Fitting a minibinder to a nonpolar site with a charged rim

A shallow nonpolar surface bordered by charges sets a binder two tasks: it must cover the nonpolar atoms closely, and it must leave the surrounding polar groups with partners or with access to water. The site considered here, on a probable molybdenum cofactor guanylyltransferase from Nannocystis, poses this problem.

Target sequence: MSDASIQSCGAIVLAGGRSSRMGAPKALLPWRGQPLLLHVVDVLREVCDRPIVVVAQTGQPLPPLPPEVVLAYDPPEFDHGGPLVGLFAGLGVLLAHRAEFAYLGACDSPFLSADYVRLLVRRLVDEPGLGGILPFDAPASGDPADRHFPHPLASAVRVTAAHAAAAEVLAKSGSRPLFMFDRLGARWLDAAELPDRRVLRTCNTPQEYDEALALDRQDRGPTGA

The starting minibinder has 85 residues: SEDEELEEELAKMSEEELEERRKNLRKLFLVYARTGHGLSSEEAEEFLEFYLEQNGSLNKAFTPKGFEKTMEEFEEFRRRNGLSR

Backbone model:
């Protein structure tokens, strides 16, 4: 099959504060010479021919956004509705723009790649009955009784099905994105199958951010200049 | 079918759960009308009332069959009555 862009694919990026442990807005952390949010948006622009919806909190400081980004805010009807409310709002925008597929992510993914996004969405294209792909980390112990760690904000979904599933979860006062994936019957994808597991790394603490910077420097090699 | 699965799920719910669901569906409807379709708050409320008159409930509002068709009917209704934006 061709390496062509994936038709009818958009994205949702939750830019609101998922964690306060960073001490600074994660969307504005410098990464490769620009705010981290814009880095994530630039990666998604390589894949998506439908809008990229950035969901923010009212009053949140954000960098200037490219014109193909649709900026949305957490709905005031659900003042404390959690991340699923933001995803519902974003899915509604994408549905109205006739997106069939969506990447669901957060702004704190410094190693996100276009190849990863294409990998997830192509799984949905290849399986018309599948509503979502949810990557997870198996426990480091290797013990099957230990918990698996899903990454709902590094996933892909069918927009129409996900919008309906999110609505039903929210209608029953649920708020966790995982409940949407349960309702979708999403396929869990073991991160060990990924060519590069670093796509799942996030920056929730200054230490994690510093580690990401160190890894990035190793990838680009020492610069003598 | 998905309609049959929803009906089975609703039949298992208590009256309290159904009321909570109905209240939340109204809020979700207004969010989608505003954020997805760009309606003002007033227009979204008008569309909500139109939707309920045409369909009787919001139970199927977020299925592919319901919302978009009724939105087209609402836009036609407003045009015929001189209320178009």

On the target, F78, F88 and L170 join small residues such as A89, G92, A164, A167 and A171 to form the nonpolar surface. Around it lie the acidic E77 and E168, the basic K172 and R183, and the polar H163 and S173. The binder lays helix 2 across this site, with further contacts from helix 1, helix 4 and loop residues M13 and F62. All structures here are computed, and every effect on binding is a judgment drawn from a model's rating of the predicted interface, with nothing measured. Each variant is made from the current lead, initially the starting design, and compared with it.

The first variant changes R to K at position 80, and computed binding is essentially unchanged. Neither side chain makes a lasting contact with the target from this position in helix 4, and both are positively charged. The edit is not kept.

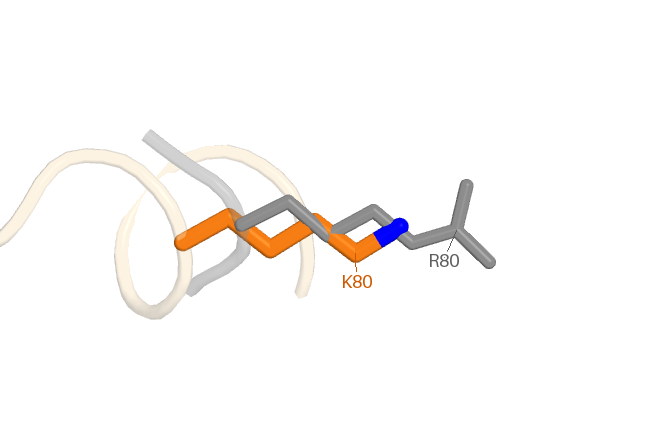
R to K at binder position 80, with the old side chain in gray and the new in orange; target residues, blue in the close-ups, are too distant to appear here. Throughout, dashed lines are the polar contacts of just the one model drawn; some don't hold up in repeat predictions, and the text doesn't count them.

The next variant combines E to A at position 9 with N to L at position 24, and it is far inferior by the score. In helix 1, binder E9 forms salt bridges with target K172 and R183, which alanine cannot make. In helix 2, binder N24 hydrogen-bonds to target S173 and the backbone of L170 and A171. Leucine rests against A171 and S173 but has no polar group to offer, and the bond from binder E20 to S173 also disappears. Stranding these polar groups may be costly, though the paired edits cannot be judged separately.

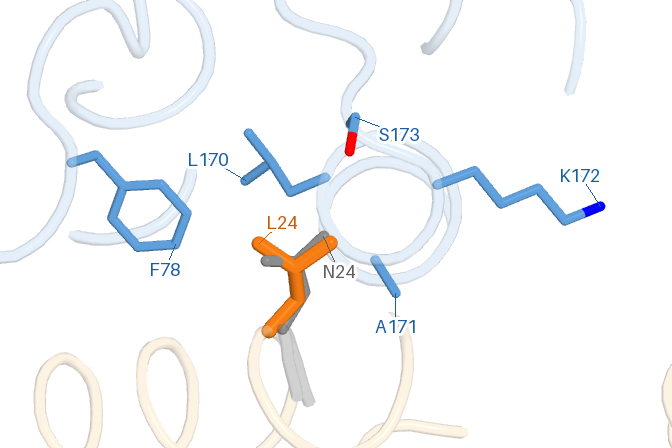
N to L at binder position 24, beside target F78, L170, A171, K172 and S173.

Changing K to Y at position 27 is predicted to diminish binding greatly. The lysine lies along target E77 and F78. Tyrosine keeps these contacts and reaches P75, but binder L28 loses touch with target F78 and A171, and binder V31 with target E77. The rigid ring may displace helix 2, and it also removes a positive charge near an acidic residue. Extra contact at one position can evidently come at its neighbors' expense.

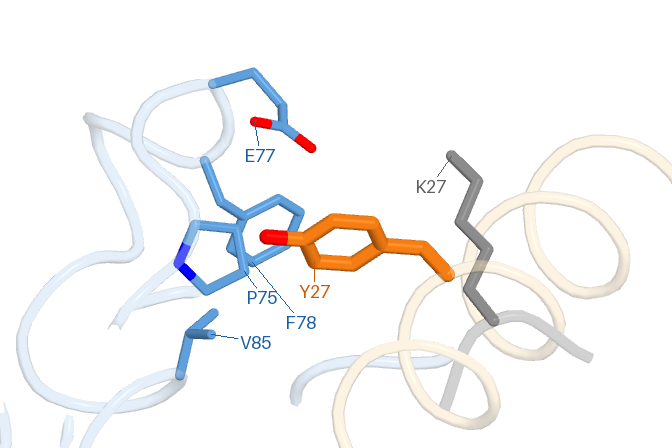
K to Y at binder position 27, with target P75, E77, F78 and V85.

With L to F at position 6 and Y to A at position 32, the model finds binding about as likely as before. Either residue at position 6 only grazes the target near E168. Binder Y32 lies against target G92 and H163, whereas alanine merely brushes F88. The aromatic ring seems dispensable, although compensation by the other edit remains possible. Neither edit is retained.

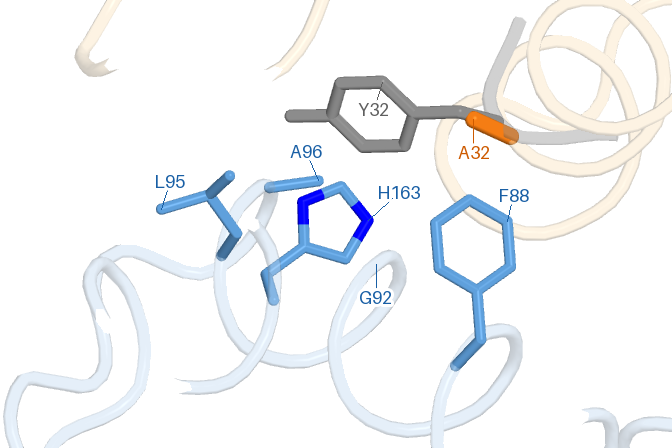
Y to A at binder position 32, with target F88, G92, L95, A96 and H163.

An edit of T to V at position 35 is predicted to boost binding. Binder T35, in helix 2, lightly touches target A89 and V93, and valine makes similarly light contact with these and A72. The two side chains are nearly the same shape, but valine has a methyl group in place of the hydroxyl, which plausibly suits such nonpolar neighbors. Elsewhere, binder R21 gains contact with target A171 and binder N24 with target F78, while binder K27 leaves target E77. This variant becomes the current lead.

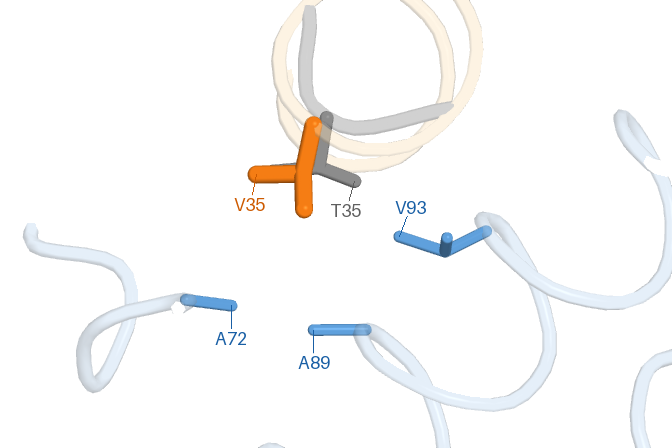
T to V at binder position 35, near target A72, A89 and V93.

When N to D at position 24 is paired with L to P at position 30, computed binding goes down sharply. The model cannot place this binder reliably, so its contacts are unknown. Aspartate lacks the amide hydrogens that asparagine can donate to the backbone of target A171. Binder L30 only skims target E77, but proline tends to break a helix, here the one bearing most of the contacts. Either edit could be responsible.

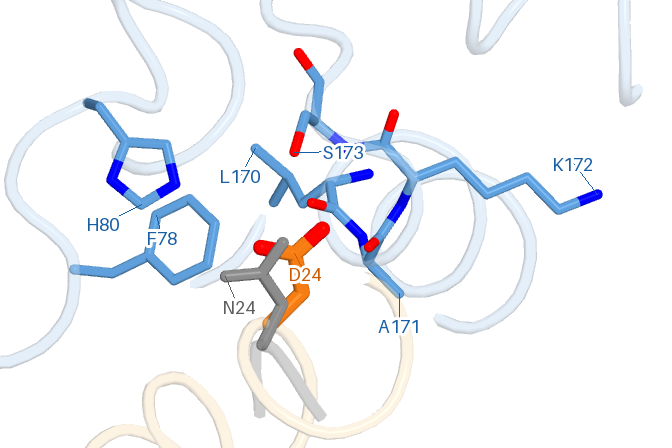
N to D at binder position 24, with the variant laid onto the earlier design's pose beside target F78, H80, L170, A171, K172 and S173.

The variant with R to Q at position 34 is less likely to bind, by the model. Binder R34 forms a salt bridge with target E77, which the shorter, neutral glutamine hardly reaches. Binder N24 also loses contact with target F78. Because the edit is made alone, it gives good grounds to infer that the charge pair is useful.

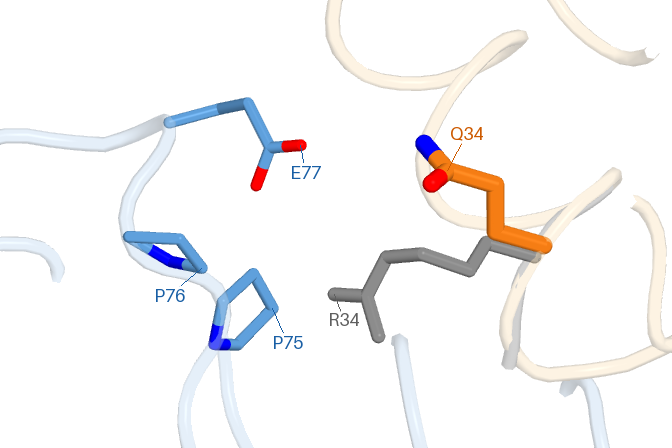
R to Q at binder position 34, facing target P75, P76 and E77.

Together, L to E at position 28 and E to D at position 68 are predicted to diminish binding severely. Again the model finds no trustworthy placement. In the current lead, binder L28 sits among target F78, F88, A167, L170 and A171, where a carboxylate would give up water without gaining a countercharge. That is the likelier cause, but shortening binder E68 could also disturb its salt bridge with target R98.

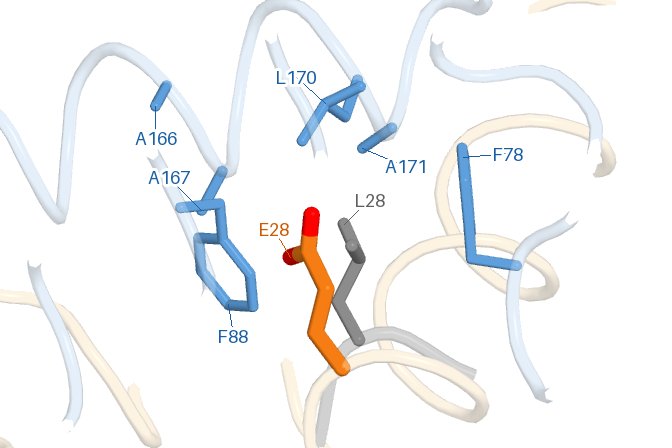
L to E at binder position 28, with the variant laid onto the earlier design's pose among target F78, F88, A166, A167, L170 and A171.

Changing E to V at position 20 leaves computed binding about level. The glutamate's hydrogen bond to target S173 gives way to a faint touch on A171 and S173. A bond at the edge of an interface competes with water, which may explain its small worth. The current lead stays.

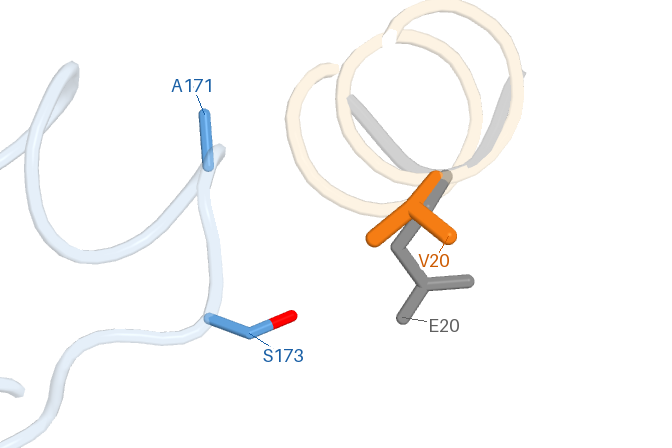
E to V at binder position 20, near target A171 and S173.

An edit of H to F at position 37 is neither superior nor inferior by the score. The histidine, at the end of helix 2, rests on target A96, while phenylalanine has no persistent contact. That peripheral contact appears to add little, and the edit is dropped.

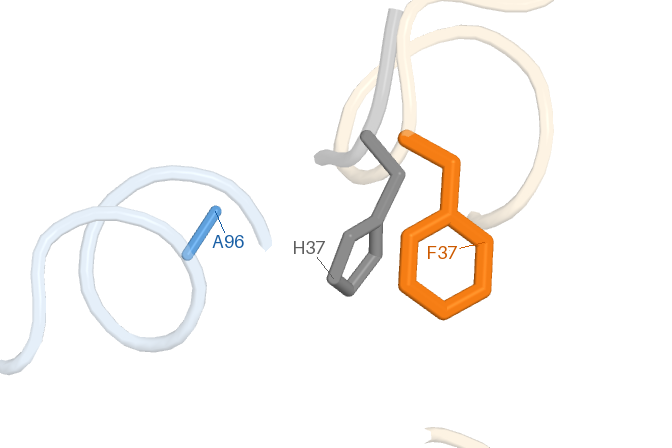
H to F at binder position 37, next to target A96.

For Y to F at position 32, the model predicts no appreciable change in binding. Without its hydroxyl, the ring still meets target G92 and H163, though no longer F88. This agrees with the earlier alanine variant in suggesting a tolerant position. The current lead keeps its tyrosine.

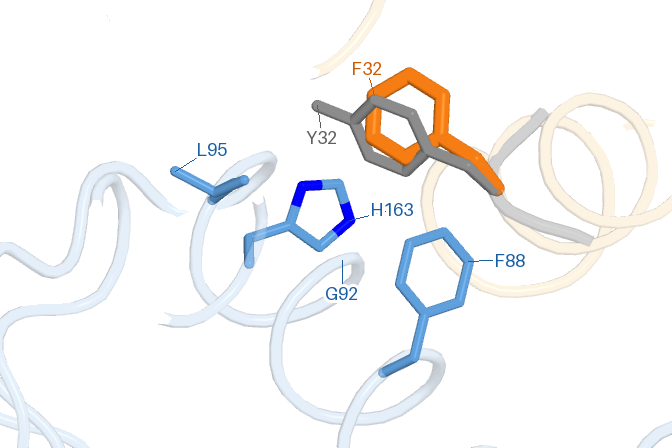
Y to F at binder position 32, with target F88, G92, L95 and H163.

With F to Y at position 67 and M to D at position 71, computed binding goes up. Binder F67, in helix 4, has no regular contact with the target. Tyrosine settles against target L95, T160, H163 and A164, and hydrogen-bonds to H163 and the backbone of A164. A ring tipped with a hydroxyl suits a patch that mixes nonpolar surface with polar partners. Meanwhile, binder K27 regains target E77, and binder Y32 leaves target G92. Tyrosine is the more evident explanation, since neither residue at position 71 steadily engages the target, but aspartate could influence how helix 4 sits. Both edits pass into the current lead.

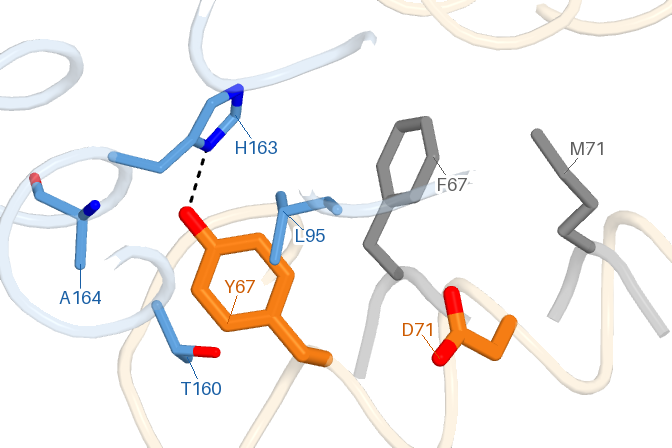
F to Y at binder position 67 and M to D at position 71, with the old binder laid onto the new pose beside target L95, T160, H163 and A164.

Reversing a charge, E to R at position 9, has little effect on computed binding. Glutamate pairs with target K172 and R183 but lies near the like-charged E168. Arginine pairs with E168 and lies near the like-charged R183. On this mixed rim, each charge meets both attraction and repulsion, which may explain the tie. The edit is not adopted.

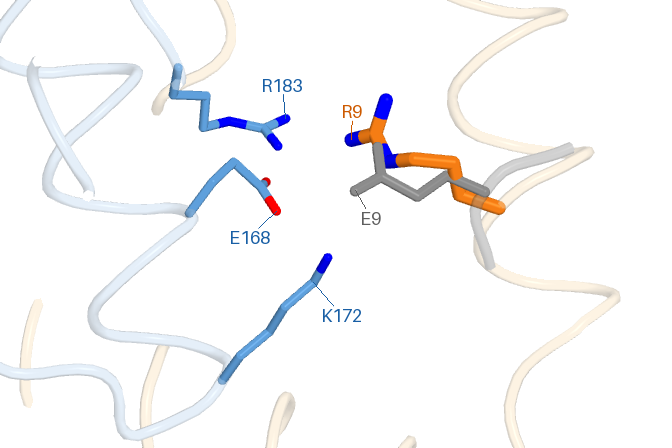
E to R at binder position 9, among target E168, K172 and R183.

A variant carrying E to I at position 20 and N to W at position 24 is much less likely to bind, by the model. Isoleucine gives up the bond to target S173, as valine did without penalty, so suspicion falls on tryptophan. It contacts target F78, L170 and A171 and bonds to S173, but loses asparagine's bonds to the target backbone. Binder R21 and L28 both lose contact with target A171, suggesting that the large ring wedges the surfaces apart.

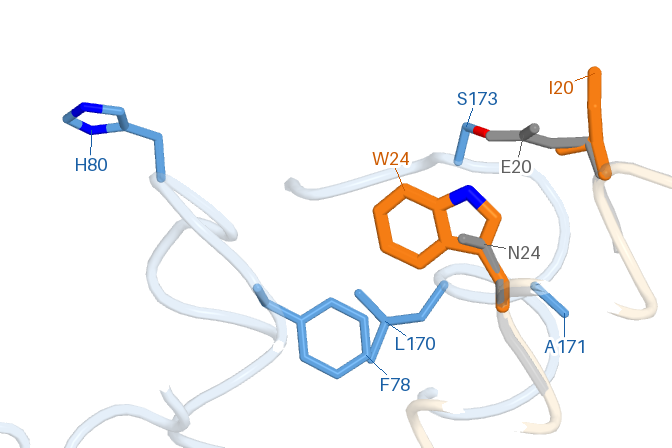
N to W at binder position 24 and E to I at position 20, with target F78, H80, L170, A171 and S173.

Combining R to A at position 21 with Y to R at position 32 gives a variant that is inferior by the score. Binder R21 forms a salt bridge with target E168 and leans on A171, whereas alanine keeps only a trace of the latter contact. At position 32, arginine lies against target H163, which tyrosine only brushes in the current lead. The lost bridge is a reasonable suspect, but the earlier tolerance at position 32 does not show that a charge is harmless there.

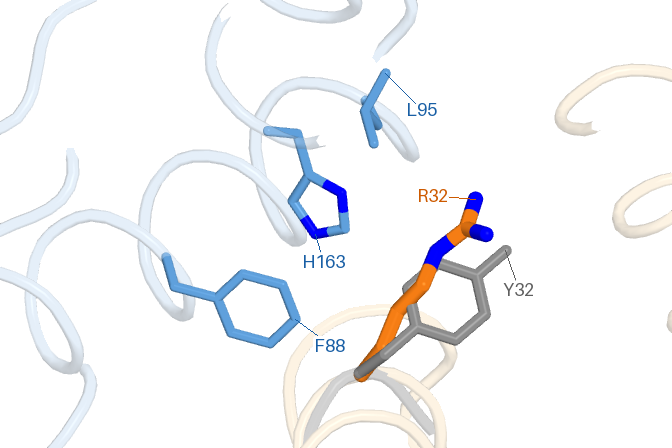
Y to R at binder position 32, near target F88, L95 and H163.

Computed binding falls steeply with R to S at position 21 and R to L at position 34. Serine cannot bridge to target E168, and leucine makes no sustained contact in place of the bridge to target E77. Other contacts loosen too, including binder E9 with target R183 and binder L28 with target A171. Alongside the earlier losses at these positions, this suggests that the arginines help hold helix 2 in place from both ends of the site.

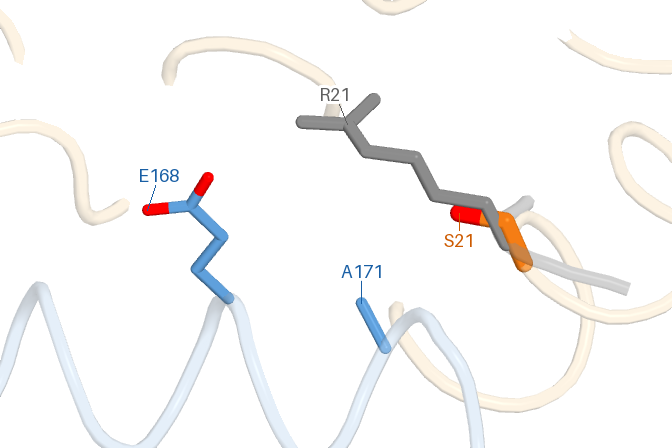
R to S at binder position 21, beside target E168 and A171.

The pairing of E to L at position 9 and N to T at position 24 is roughly equal to the current lead by the score, and it is not kept. Leucine trades the salt bridges for simple contact with target K172. Threonine stays against target F78 and A171 without asparagine's hydrogen bonds. Thus neither set of polar contacts is indispensable, and their loss alone cannot explain the earlier variant with alanine and leucine at these positions. A compact side chain may matter more at position 24, though every edit there comes with a second change.

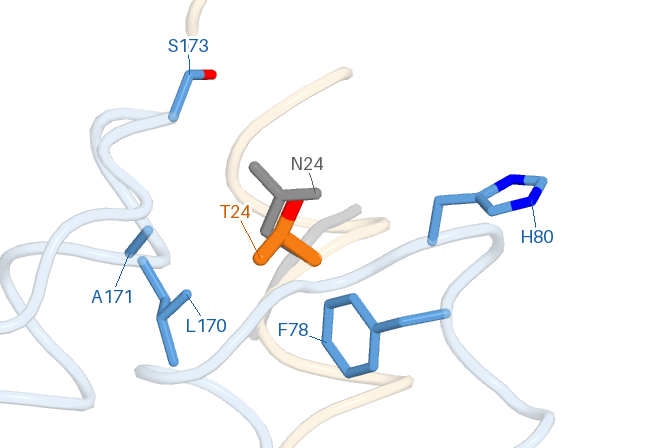
N to T at binder position 24, with target F78, H80, L170, A171 and S173.

The best design overall carries T to V at position 35, F to Y at position 67 and M to D at position 71. It is superior to the starting design by the score, and the model is confident of its interface.

Final sequence: SEDEELEEELAKMSEEELEERRKNLRKLFLVYARVGHGLSSEEAEEFLEFYLEQNGSLNKAFTPKGYEKTDEEFEEFRRRNGLSR

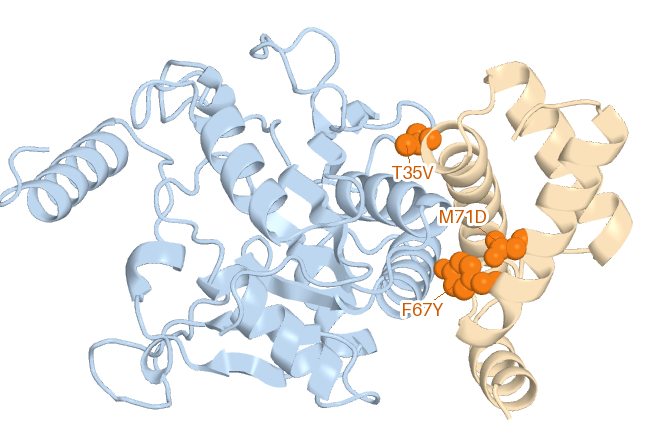
The final complex, with the target in pale blue, the binder in pale orange and the side chains that differ from the start as orange spheres.

For this target, the predictions favor a nonpolar center on binder helix 2, with leucine at position 28 against target F78, F88 and L170, and valine at position 35 beside target A89. Binder V31 and F62 also cover this surface, though neither is tested by an edit. Tyrosine at position 67, introduced together with aspartate at position 71, extends the modelled interface to target H163 and A164. At the rim, the model prefers arginine at position 34 for target E77, probably arginine at position 21 for target E168, and lysine over tyrosine at position 27. Position 24 appears to suit a small, neutral polar residue such as asparagine or threonine.

Binder positions 6, 9, 20, 32, 37 and 80 accept at least some substitutions with little predicted effect. The changes to avoid are large rings at positions 24 and 27 and removal of the rim arginines. Leucine or aspartate at position 24, a charge at position 28 and proline within helix 2 also appear unfavorable, although the evidence against them comes from paired edits.